Q: The starting design is a 77-residue minibinder against the HTH-type transcriptional regulator TtuA from Alphaproteobacteria.

Target: MQFTWDDLQFFLAVARTGQLSMAARQLRSSHATVSRRIDRLEFALNVKLFERNSRGYVLTAVGQRFIETAERMEAEAERLHADIASGPLFHRGVVRLSAPEGFANFFFAERLGAFTASHPNISLELVTIQQIMSLSRKEADVAVALDPPKAGPYFCEKLGDYSLHIYGARHYLEKNPAVVALDDLLRHPFIGYIEDMIFAPGLDYLGDVHRGIRANFQSSSIFAQLTATRQGLGLCVLPHFIASRYPELQIVLPDTVELRRSYWLLCHRDLRQVPRIRGVIDFIFEAARTGQSLFLRP

Starting binder: MEDDNFTDDELDALDELFRLWRRARDGEPPTEDDRAAYRRAREAMLEALAGIEPGERGTLAQYALAAIEQLDPIYLP

How does it sit?

A: All structures and binding outcomes here come from computation, with nothing measured. Binder helices 1 and 3 meet a target helix, where binder F18, W21, Y63, A66, A67 and Q70 surround target F43. Binder E2, D15, R22, R25 and D26 form salt bridges with target R40, R36, D39, E42 and K48, respectively.

Q: Binder A67, in helix 3, rests against target F43. What does A67Y do?

A: It is predicted to impair binding severely, so the starting design stays. No reliable pose emerges; tyrosine is probably too bulky for this spot.

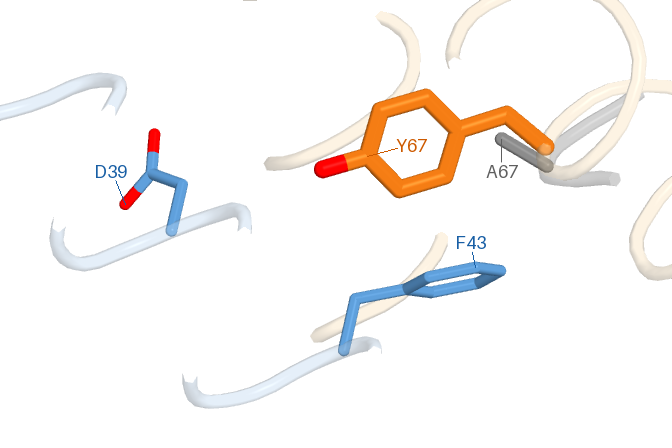
A67Y near target D39 and F43, with the old side chain gray, the new one orange and target residues blue. These views use one predicted model apiece and draw its polar contacts as dashes; the text counts only contacts that most of the models share.

Q: Also in helix 3, T59 grazes target R40 and Q70 contacts target F43. What about T59E with Q70R?

A: This candidate is predicted to improve binding and becomes the running best. E59 forms a salt bridge with target R40, while R70 stays against F43. The new charge pair plausibly helps, though the two replacements come together.

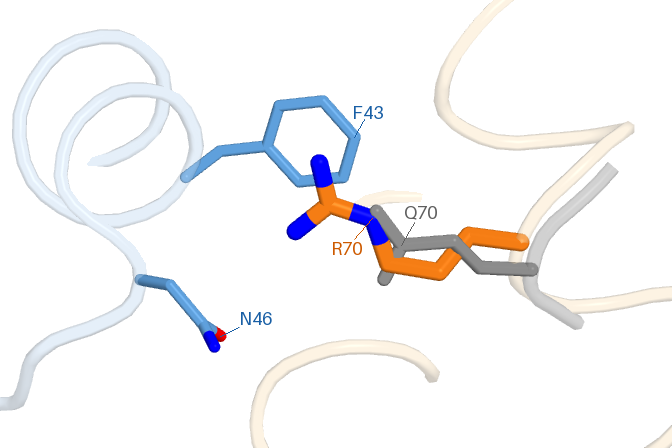
Q70R beside target F43 and N46.

Q: In helix 1, W21 lies against target E42 and F43, while R25 pairs with target E42, hydrogen-bonds to the V47 backbone and touches K48. How do W21F and R25Y fare?

A: Predicted binding is greatly impaired. F21 contacts target F43 and N46, and Y25 lies along N46, V47 and K48. Aromatic packing may be a poor substitute for arginine's polar bonds, but losing tryptophan could also matter.

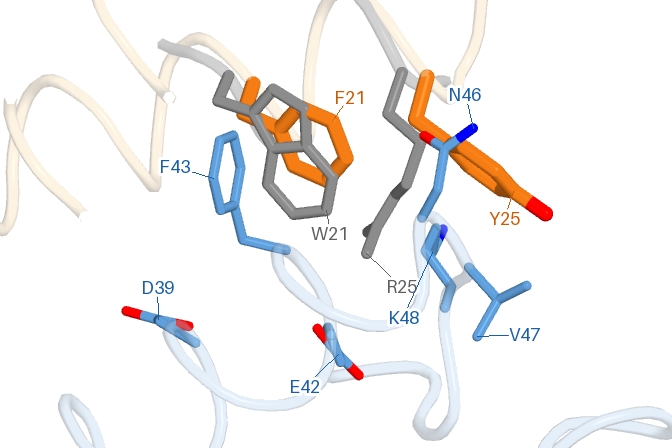
W21F and R25Y among target E42, F43, N46, V47 and K48.

Q: Back at binder A67, against target F43, what about A67I?

A: Predicted binding is essentially unchanged, and the running best keeps alanine. Isoleucine also contacts F43, suggesting room for a medium side chain but no reward for it.

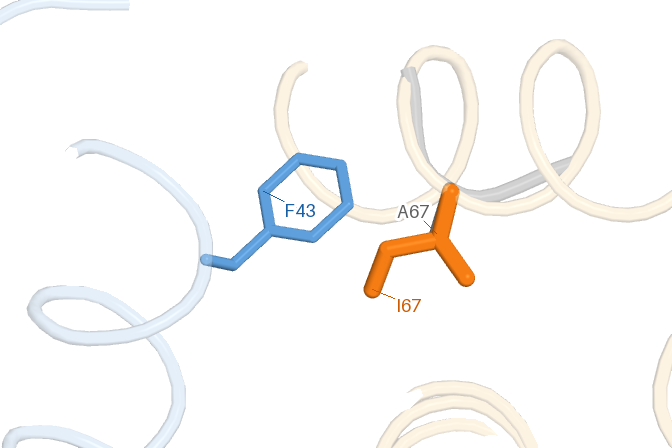
A67I beside target F43.

Q: F18, in helix 1, packs against target D39, R40 and F43. What happens with F18K?

A: The replacement is predicted to impair binding heavily, leaving no dependable pose. Although lysine could in principle pair with target D39, this patch probably needs the ring's broad nonpolar surface.

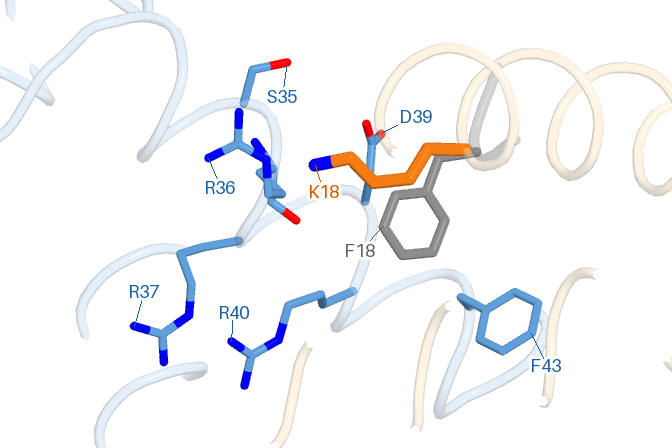
F18K laid onto the earlier design's pose, near target D39, R40 and F43.

Q: Binder D15 pairs with target R36. Binder Y63 touches target M1, R40, F43 and A44 and hydrogen-bonds to the Q2 backbone. What of D15E with Y63H?

A: Together they are predicted to impair binding sharply. The binder cannot be placed with confidence, so contacts offer no explanation. Longer glutamate might misalign the salt bridge, or histidine might cover too little surface.

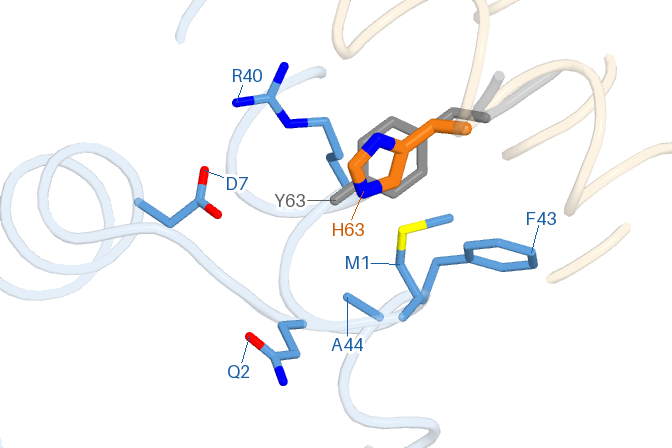
Y63H near target M1, Q2, R40, F43 and A44.

Q: L11, in helix 1, leans on target R36. And L11Q?

A: Binding is predicted to be impaired. Q11 still touches R36, while binder R22 loses its packing against target R52. Leucine may better suit the nonpolar stem of R36.

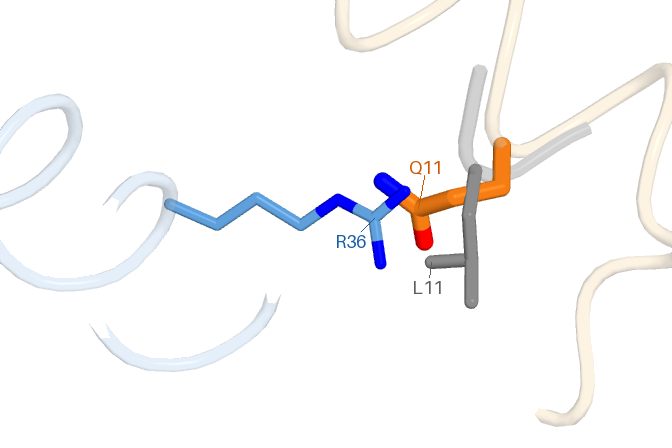
L11Q beside target R36.

Q: Binder W21 contacts target E42 and F43, whereas P73, in helix 3, has no consistent partner. How does W21Y with P73E do?

A: This candidate is predicted to impair binding greatly. Y21 keeps target F43 and hydrogen-bonds to N46 but loses E42; binder E73 finds no partner either. The smaller ring may fit less well, though an indirect effect of P73E remains possible.

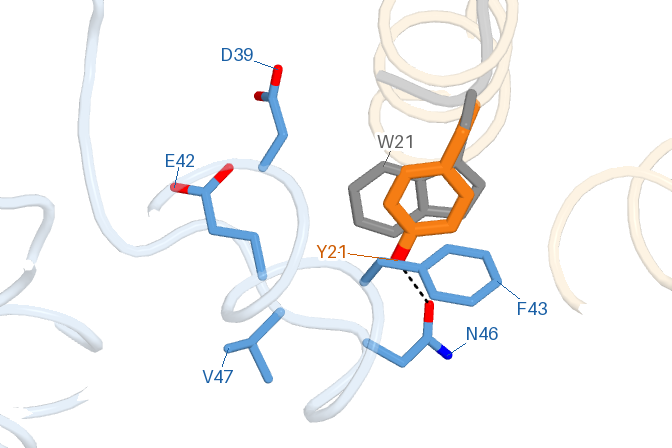
W21Y near target E42, F43 and N46.

Q: Binder Y63 spans target M1, Q2, R40, F43 and A44, and binder R70 touches F43. What follows from Y63L with R70E?

A: A large impairment of binding is predicted. L63 retains only target R40 and F43, and E70 merely brushes F43. Both positions give up packing, so either could be responsible.

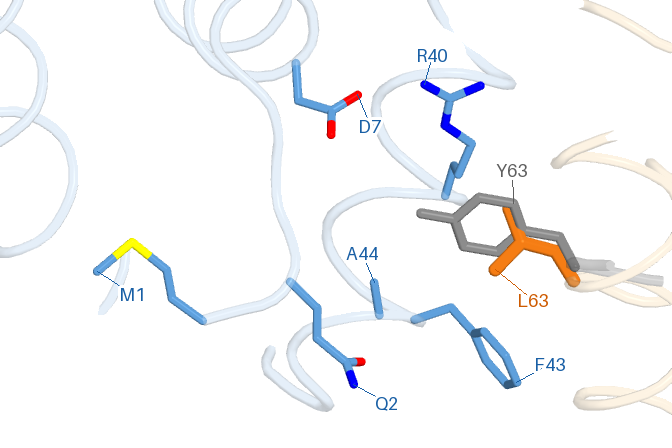
Y63L among target M1, Q2, R40, F43 and A44.

Q: D15, in helix 1, makes a salt bridge with target R36. What does D15S do?

A: On its own, it is predicted to impair binding severely. Serine still touches R36 but carries no charge, which suggests the salt bridge is what counts.

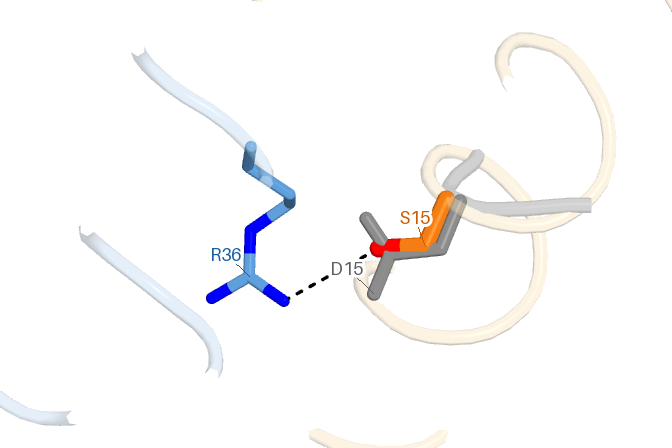
D15S beside target R36.

Q: The running best has E59 paired with target R40. How about E59M?

A: That is predicted to impair binding, so glutamate stays. Methionine only skims target Q2, T4 and R40. This isolated replacement supports the idea that the charge pair contributes.

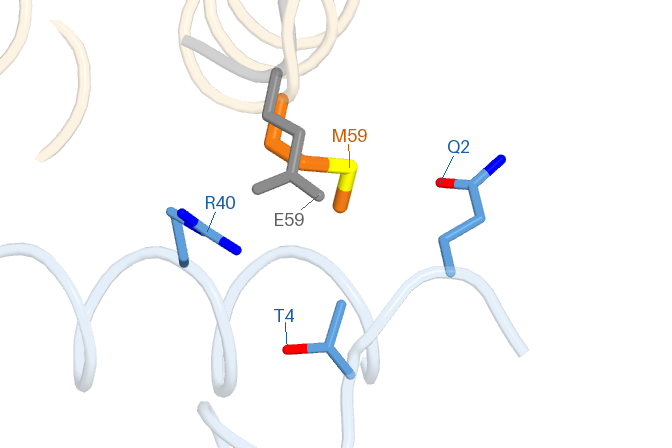
E59M near target Q2, T4 and R40.

Q: Its helix 3 neighbour L60 makes only glancing contact with target R36 and R40. What about L60N?

A: Predicted binding improves, and N60 joins E59 and R70 in the running best. Asparagine hydrogen-bonds to target R40, and D3, in a binder loop, gains a salt bridge to that arginine. A polar amide probably suits this charged patch better than leucine.

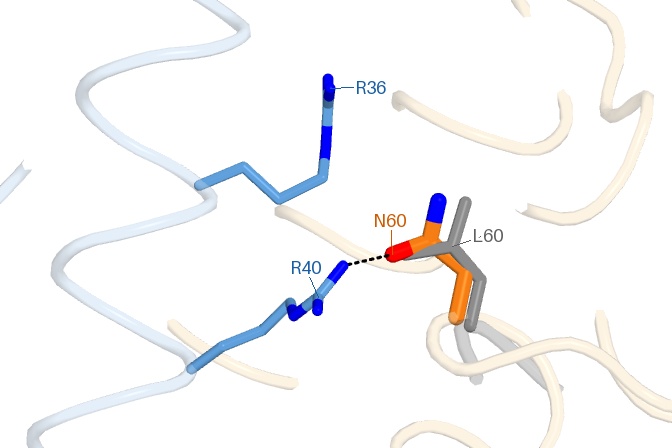
L60N beside target R36 and R40.

Q: In helix 1, L11 rests on target R36 and D26 pairs with target K48. How do L11V and D26E fare?

A: The pair is predicted to impair binding greatly. V11 and E26 hardly reach those partners. Binder R22 switches from target D39 to E42, while binder R25 trades its bonds with target E42 and V47 for the N46 backbone. Lost packing and rearranged charge pairs may both contribute.

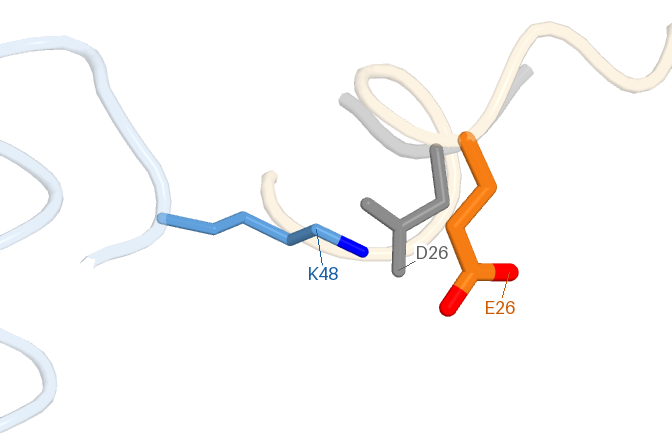
D26E, from the candidate also carrying L11V, near target K48.

Q: And D26E alone, replacing the aspartate paired with target K48?

A: It too is predicted to impair binding, though less. E26 has no lasting target contact, binder R22 again switches partners, and R25 again loses target E42 and V47. The extra length seems to upset this network, and the milder outcome implies that L11V adds harm in the pair.

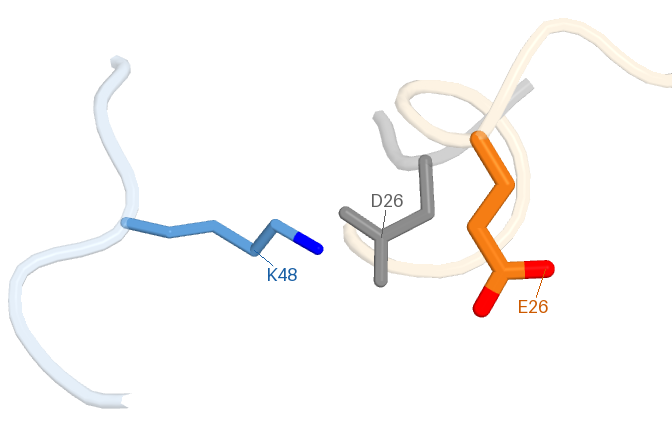
D26E alone, near target K48.

Q: In the running best, W21 contacts target E42 and F43, and Y63 contacts target R40, F43 and A44. What about W21Q with Y63L?

A: Binding is predicted to be badly impaired, and no trustworthy pose appears. Removing both aromatic side chains probably opens up the enclosure around target F43, though their shares cannot be separated.

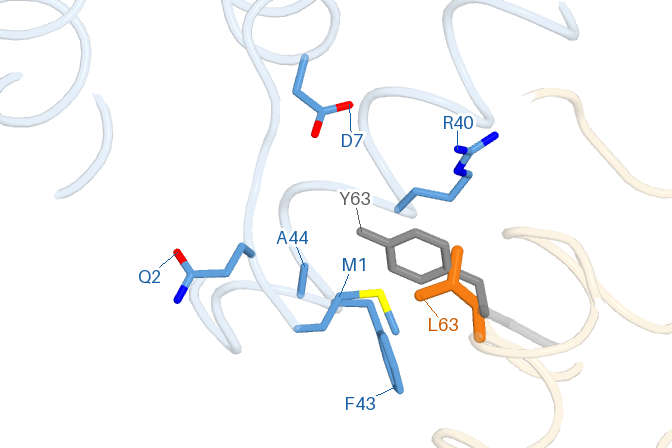
Y63L, from the candidate also carrying W21Q, near target R40, F43 and A44.

Q: Which design is best overall?

A: The one carrying T59E, L60N and Q70R. It is predicted to improve binding greatly over the start, with a confidently modelled interface.

Final binder: MEDDNFTDDELDALDELFRLWRRARDGEPPTEDDRAAYRRAREAMLEALAGIEPGERGENAQYALAAIERLDPIYLP

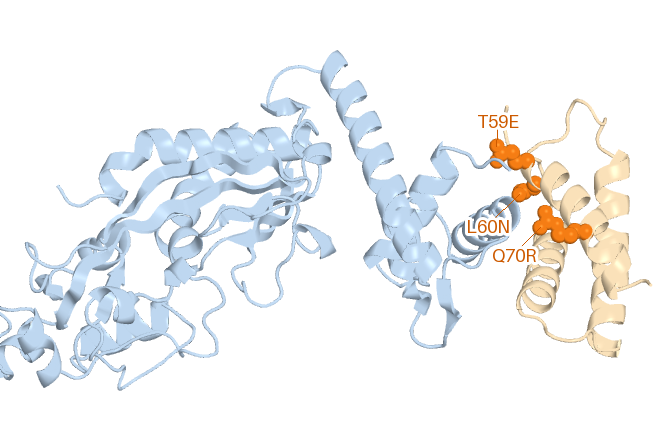
The whole final complex, with the target pale blue, the binder pale orange and side chains that differ from the start as orange spheres.

Q: What does this target want from a binder?

A: The predictions favor aromatic binder residues F18, W21 and Y63 around target F43, though the evidence for W21 and Y63 comes from paired replacements. Nearby, alanine or isoleucine fits binder position 67, and R70 fits without an established benefit of its own.

Around that core, they favor matched polar partners: binder D15 for target R36, with L11 packing alongside; binder E59 and N60 for target R40; and the short binder D26 for target K48, with binder R22 and R25 paired to target D39 and E42.

They argue against a large ring at binder position 67, lysine at 18, a polar or smaller residue at 11, removing the charge at 15 or 59, and lengthening the acid at 26.